Biochemist: Which surface of the target does this antibody Fv cover?

Structural biologist: Several strands and adjoining loops of an ecdysteroid-regulated 16 kDa-like protein from Montipora, where lysines and acidic residues flank a hydrophobic patch. All structures and binding outcomes here come from models, not measurements.

Biochemist: The target is: MLVKQFALITSAFLAVNLYTAVGIHVHYRNCSSAKPFLADVAYVDVSCPKEPCILRKGTTVSCSIAFIPKKDISRGKLEIYGVLSHFAVPFLKMDACQGHNVHCPMKAGVQSLLKVKMEVKKVYPSLQVLVQLDLRNQLNELVFCVQFPARISQSAFQPQDYHLSDIQMEQ

The starting Fv is: VH: EVQLVESGGGLVKPGGSLKLSCAASGFTLSDYGMSWVRQTPEKRLELVAHIEQSVGYYYYPDTVKGRFTISRDNAKNTLYLQMSSLKSEDTAMYYCTRGPSGKNVFEYWGQGTTLTVSS VL: DIVMTQSHKFMSTSVGDRVSITCKASQDVRNYLAWYQQRPGQSPKLLIYSASSRFTGVPDRFTGSGSGTDFTFTISSVQAEDLAVYYCQQDDWEPYTFGGGTKLEIK

Predicted structure:
């Protein structure tokens, strides 16, 4: 099923399996911030087959953020929120330097690729959400803060009622 | 009703090992951030281990890193703390705690189990 | 590590009084600050999180305020059952550290 399926002419079923093994570059925006960010973000990859990302409960989603720090980062804090209308629901806060494909200190001017895997829990509500990921350095300064729309669902099938305009994007 | 019941405490000599258990009921353990917090004889509170299963994330302060291991058995709804190379300064009441993911506050606490490390 | 300082280890008060307990962080913790109550012989109990939000079932007489480095916990009208040690805790940066505690004594 694994390697042999990828060698065949693509069908809808084989294309779905291919997309679940490979991430895509998602459209993202920077969070609103009074201070400049301390990195240039090159791309955000998410393990969904297409945009808008549908995050099926009971599965694991992977996210990768490629960025170039503007100054050395000796200690990092990774924060993940689900943003709903006008409030942010915290999902995770953790040491970025432990198990995310980065090694502290991260050097200024050198691209880093931060990786995180997250189980989409069955207890999460089935709704549209703006996923926010931010990284703070040792001085609690924002290194990056990126947002992209997603939908938490029981099914990988994309409902007709999904509207990208239902989630407000700000810069 | 959320309940957390710790067990497995006792008297251990320096250098020894001990495994603590925390039986959880009233909730699914894997849905929440879980921690071990200890209270020293001086009544100071210290986080000693934290697990976020949704991302495979584990945290240990430097004082216990390499000596303590938090783990869980989801089928038994039970959290564990494996402790080794025990020192006298590890003497404390050990609490199992639950907090919401994304916040590291300790919403619910067990009754605690006592570890004494003495010659 | 972020050091959380509660400058008063003991405070005496009377039933009906207003009392305030302070907590200072060695660096900015934003509003990521919690308060716990530990009555004699009991486990700690969460009262306040995010500096000012009451946890479920916590009476109105318990309030929290502050941000950044300076935080205050207030009991507006002390009751006899409020005899306890009160701890602050920051949850902005690991390790999530606690203050040394302030024991409230009721005359």

Numbering is sequential along each chain. HC and LC mark the antibody's heavy and light chains; unmarked residues are the target's. Assume HC K103V/F106Y is introduced. Is binding predicted to drop?

Structural biologist: No, it's predicted to rise, making this mutant the incumbent. In CDR-H3, HC Lys103 rests against Pro90, while valine only grazes it; neither aromatic at HC 106 makes lasting contact. LC Asp91 gains a salt bridge to Lys93. Shedding positive charge near a lysine-rich surface may help, but the changes aren't separated.

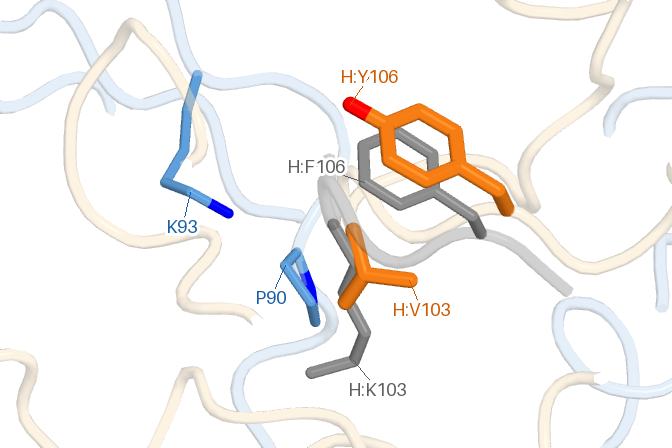
HC K103V/F106Y with Pro90 and Lys93; in close-ups, old side chains are gray, new ones orange and target residues blue. These views use one predicted model apiece and draw its polar contacts as dashes; the text counts only contacts that most of the models share.

Biochemist: Does HC G102N/E107H bind more tightly than the incumbent?

Structural biologist: No, less tightly, by prediction. HC Gly102 pairs backbone to backbone with Phe91; asparagine instead meets Ile167 and Gln168, perhaps because a side chain fits that pairing poorly. HC 107 has no stable contact either way.

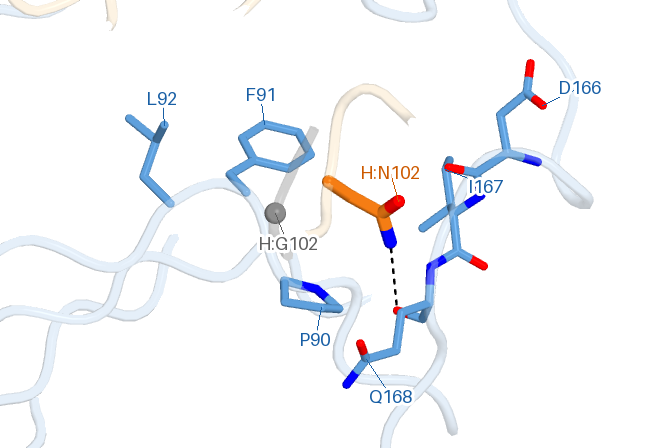
HC G102N with Pro90, Phe91, Leu92, Ile167 and Gln168.

Biochemist: Does HC V55D/LC E94I disrupt association?

Structural biologist: No, predicted association is about the same, so the incumbent stays. In CDR-H2, aspartate abandons HC Val55's hydrophobic contacts with Leu92, Met94 and Met118, though new contacts between HC Gln53 and Lys121 may compensate. Isoleucine at LC 94 keeps the backbone hydrogen bond to Arg75.

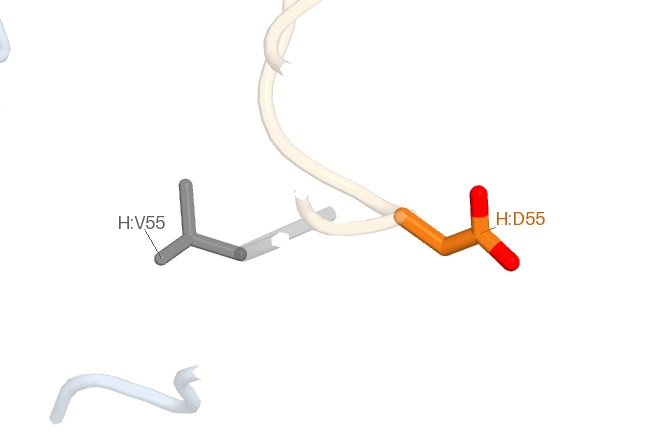
HC V55D, with the old binder laid onto the new pose and no target residue close enough to draw.

Biochemist: Summarise the binding consequence of HC Y57G/LC R30H.

Structural biologist: Greatly reduced predicted binding, with no reliable pose. Glycine removes the HC Tyr57 ring that lies against Met94 and Asp95. In CDR-L1, mostly neutral histidine replaces LC Arg30, which forms a salt bridge with Glu79. Either loss could be responsible.

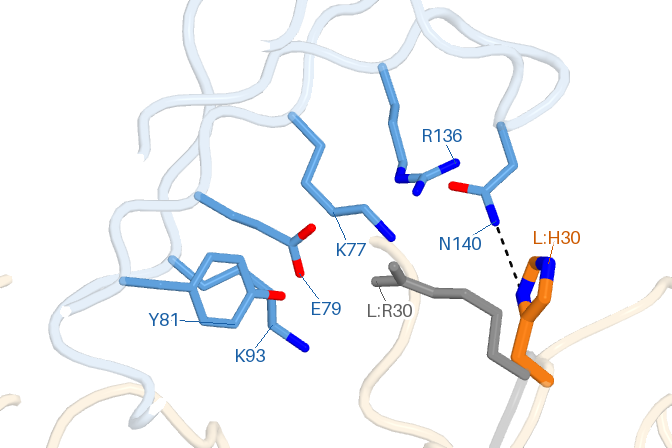
LC R30H with Lys77, Glu79 and Arg136.

Biochemist: Would HC Y32F bind any differently?

Structural biologist: Essentially no differently, the model says, and it isn't kept. Neither ring holds a contact from this CDR-H1 position, so the hydroxyl appears dispensable.

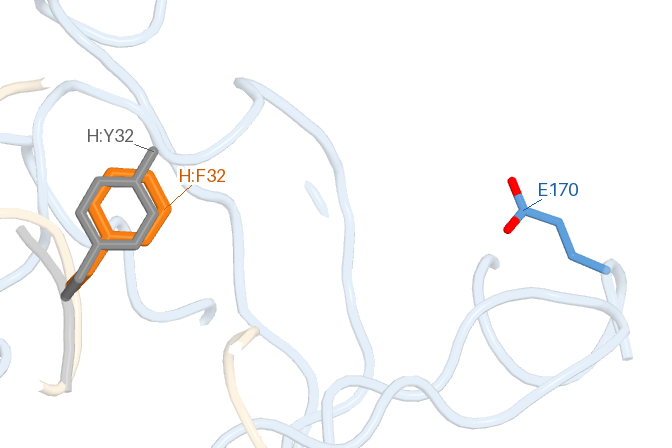
HC Y32F with Glu170.

Biochemist: What affinity change is expected for HC D31I/LC Y32R?

Structural biologist: A large decrease, and the model cannot place the antibody confidently. In the incumbent, HC Asp31 touches Val123, while LC Tyr32 hydrogen-bonds to Tyr81 and leans on Lys93. Arginine could repel that lysine, although the isoleucine may contribute too.

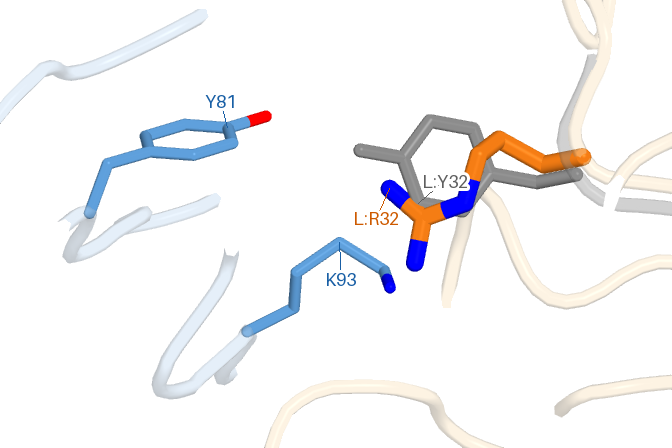
LC Y32R laid onto the earlier pose, with Tyr81 and Lys93.

Biochemist: Suppose we make HC E52R/S54K. Is binding predicted to drop?

Structural biologist: Yes, steeply. The pose shifts: arginine loses HC Glu52's contact with Leu92, and HC Val55 leaves the hydrophobic patch. Lysine still hydrogen-bonds to Glu119, as HC Ser54 does, but loses the contact with Lys121. Two long cations probably suit that lysine's surroundings badly.

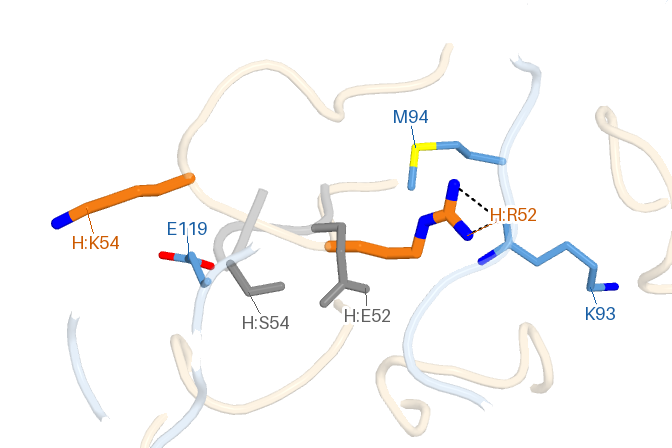
HC E52R/S54K with Lys93, Met94 and Glu119, the old binder laid onto the new pose.

Biochemist: Does LC E94Q bind more tightly than the incumbent?

Structural biologist: Yes, it's predicted to, and it takes over. This CDR-L3 residue keeps its backbone bond to Arg75, and the amide adds a hydrogen bond to Asp95's backbone, which may explain the gain. HC Tyr57 also reaches Val116 and Lys117, while HC Val55 loses Leu92 and Met94.

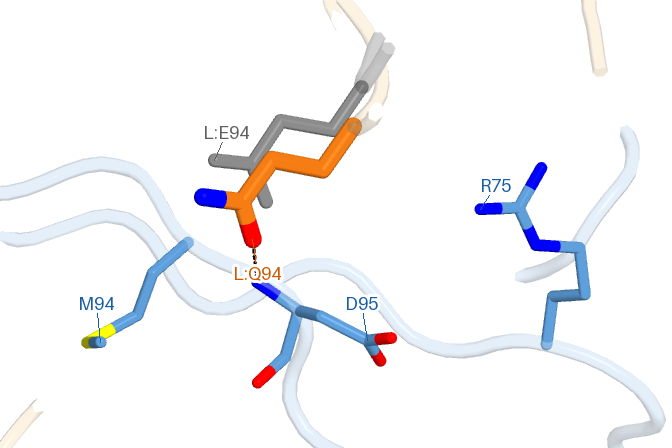
LC E94Q with Arg75, Met94 and Asp95.

Biochemist: Does HC G99D/LC Q94E disrupt association?

Structural biologist: No, predicted association improves, giving a new incumbent. Restoring glutamate gives up the bond to Asp95, but HC Glu52 gains a salt bridge to Lys121 and HC Ser54 pairs with Glu119 again. This mutant differs from HC K103V/F106Y only by HC G99D, so that change appears beneficial. Neither residue at HC 99 has a steady contact; the effect may work through charge or loop shape.

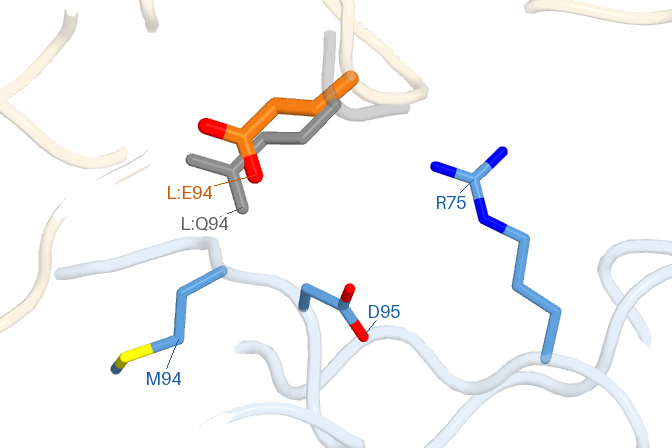
LC Q94E with Arg75, Met94 and Asp95.

Biochemist: How would you summarise binding for LC D92Y/Y96K?

Structural biologist: Predicted binding is sharply reduced, and no trustworthy pose emerges. Tyrosine cannot reproduce LC Asp92's salt bridge to Lys77, and its hydrogen bond to Asn140 is also at risk. LC Tyr96 just brushes Lys93, so lysine there may add repulsion.

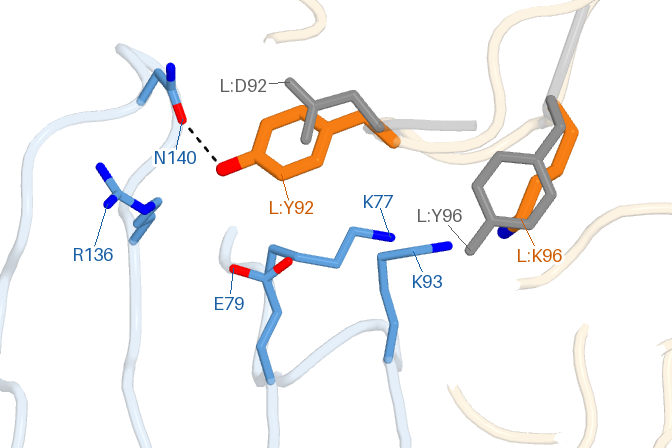
LC D92Y/Y96K with Lys77, Glu79, Lys93 and Asn140.

Biochemist: Would HC E52K bind any differently from the incumbent?

Structural biologist: Yes, more weakly in the model. Lysine still touches Leu92 and adds a hydrogen bond to Lys93's backbone, but the salt bridge to Lys121 goes, as does HC Ser54's pairing with Glu119. This single change suggests that negative charge suits the position better.

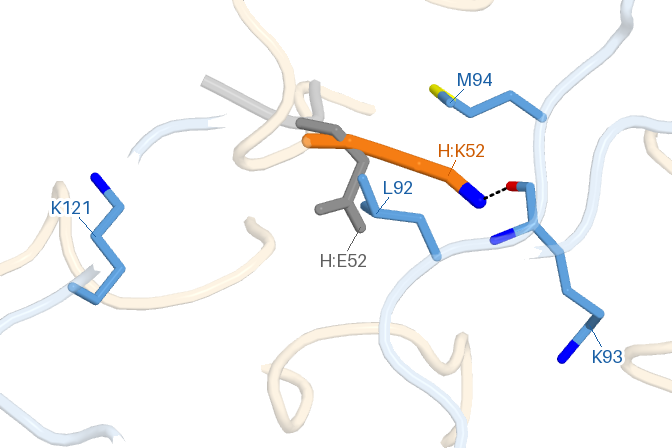
HC E52K with Leu92, Lys93, Met94 and Lys121.

Biochemist: What is the expected affinity change for HC E52K/Y58I?

Structural biologist: A large decrease, beyond that of HC E52K alone. The Lys121 salt bridge is lost again, while isoleucine retains HC Tyr58's backbone bond to Gln98. The extra cost points to HC Y58I, though its contacts don't explain why.

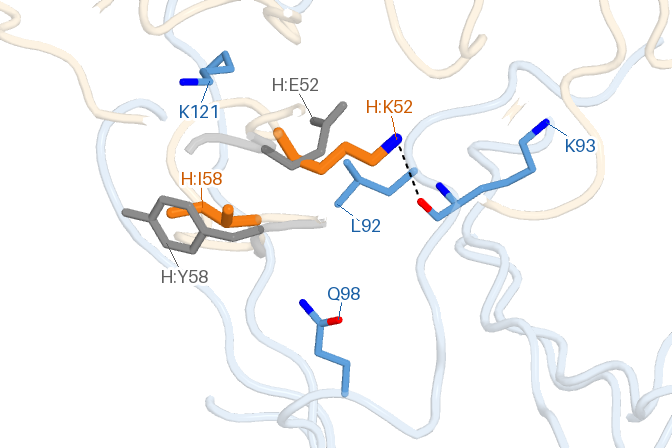
HC E52K/Y58I with Leu92, Lys93, Gln98 and Lys121.

Biochemist: Assume HC Y58I/N104D is introduced. Is binding predicted to drop?

Structural biologist: Yes, a long way. HC Asn104's hydrogen bond to Lys93 becomes a salt bridge, and the Gln98 bond survives, yet HC Ser101 lets go of Lys121 and HC Val103 of Pro90. HC Y58I is again suspect, so the aspartate's own effect is unclear.

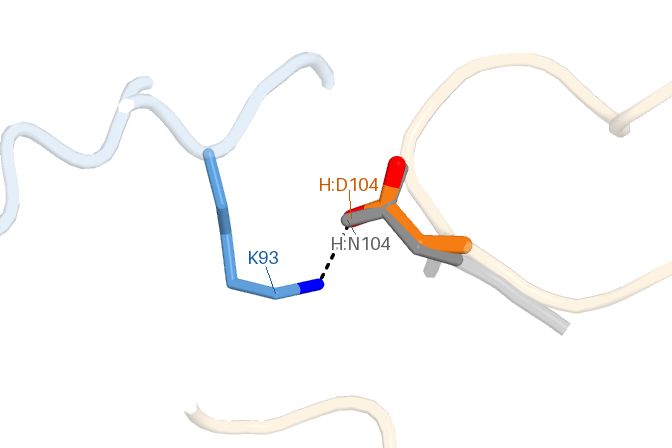
HC N104D with Lys93.

Biochemist: Does HC Y57D/Y58G bind more tightly than the incumbent?

Structural biologist: No, far less tightly, according to the model. HC Tyr57 spans Met94, Asp95, Gln98 and His100 and hydrogen-bonds to Asp95's backbone; HC Tyr58 bonds to Gln98. Neither replacement holds any contact. Small residues presumably cannot cover that surface, and aspartate may repel Asp95.

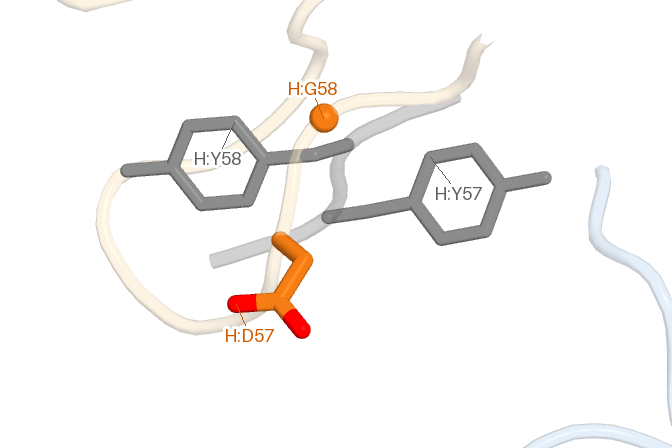
HC Y57D/Y58G, with the old binder laid onto the new pose and no target residue close enough to draw.

Biochemist: Does HC E52P/LC P95D disrupt association?

Structural biologist: Yes, predicted association is badly disrupted, leaving no dependable pose. Proline removes the charge that HC Glu52 offers Lys121 and may distort CDR-H2. LC Pro95 only skims Arg75, but replacing it could loosen CDR-L3.

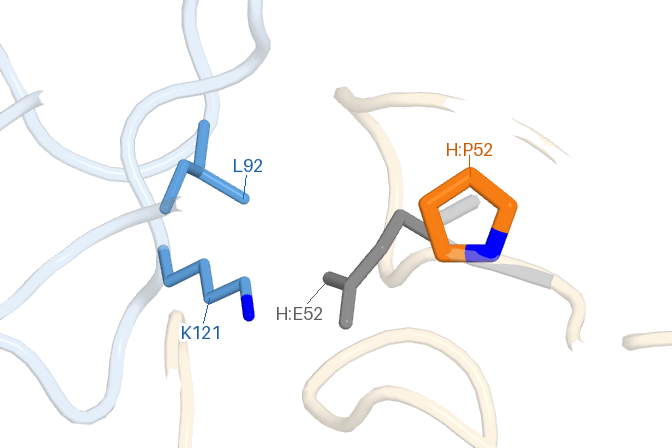
HC E52P laid onto the earlier pose, with Leu92 and Lys121.

Biochemist: Which design comes out best overall?

Structural biologist: The one carrying HC G99D/K103V/F106Y, with its light chain back at the starting sequence. It is predicted to bind far better than the start, with a confidently modelled interface: VH: EVQLVESGGGLVKPGGSLKLSCAASGFTLSDYGMSWVRQTPEKRLELVAHIEQSVGYYYYPDTVKGRFTISRDNAKNTLYLQMSSLKSEDTAMYYCTRDPSGVNVYEYWGQGTTLTVSS VL: DIVMTQSHKFMSTSVGDRVSITCKASQDVRNYLAWYQQRPGQSPKLLIYSASSRFTGVPDRFTGSGSGTDFTFTISSVQAEDLAVYYCQQDDWEPYTFGGGTKLEIK

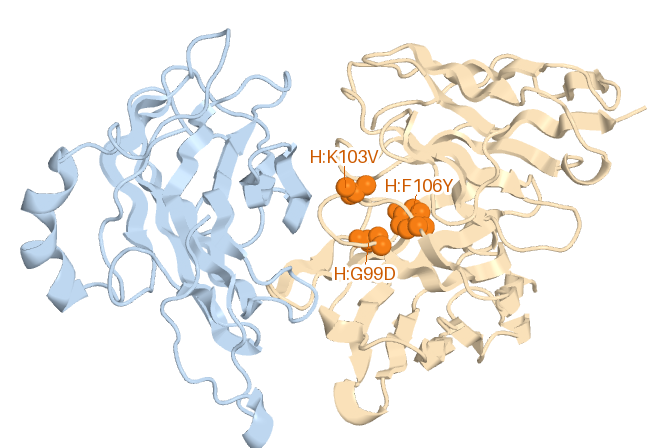
The final complex, target pale blue and binder pale orange, with side chains that differ from the start as orange spheres.

Biochemist: So what does this target want from a binder?

Structural biologist: The predictions favor acidic partners for its lysines: HC Glu52 for Lys121, LC Asp91 for Lys93 and LC Asp92 for Lys77, with LC Arg30 answering Glu79. They favor keeping tyrosines at HC 57, HC 58 and LC 32, and glycine at HC 102, although the evidence there comes from paired changes. LC Trp93 covers the loops around Arg75 and Asn140 but is never varied. In CDR-H3, aspartate at HC 99 is favored, as is valine at HC 103 together with tyrosine at HC 106. HC 32, HC 55 and LC 94 look more tolerant.

The predictions argue against positive charge near Lys121 and probably Lys93, against removing the CDR-H2 aromatic rings, and against assuming that an added salt bridge guarantees a better design.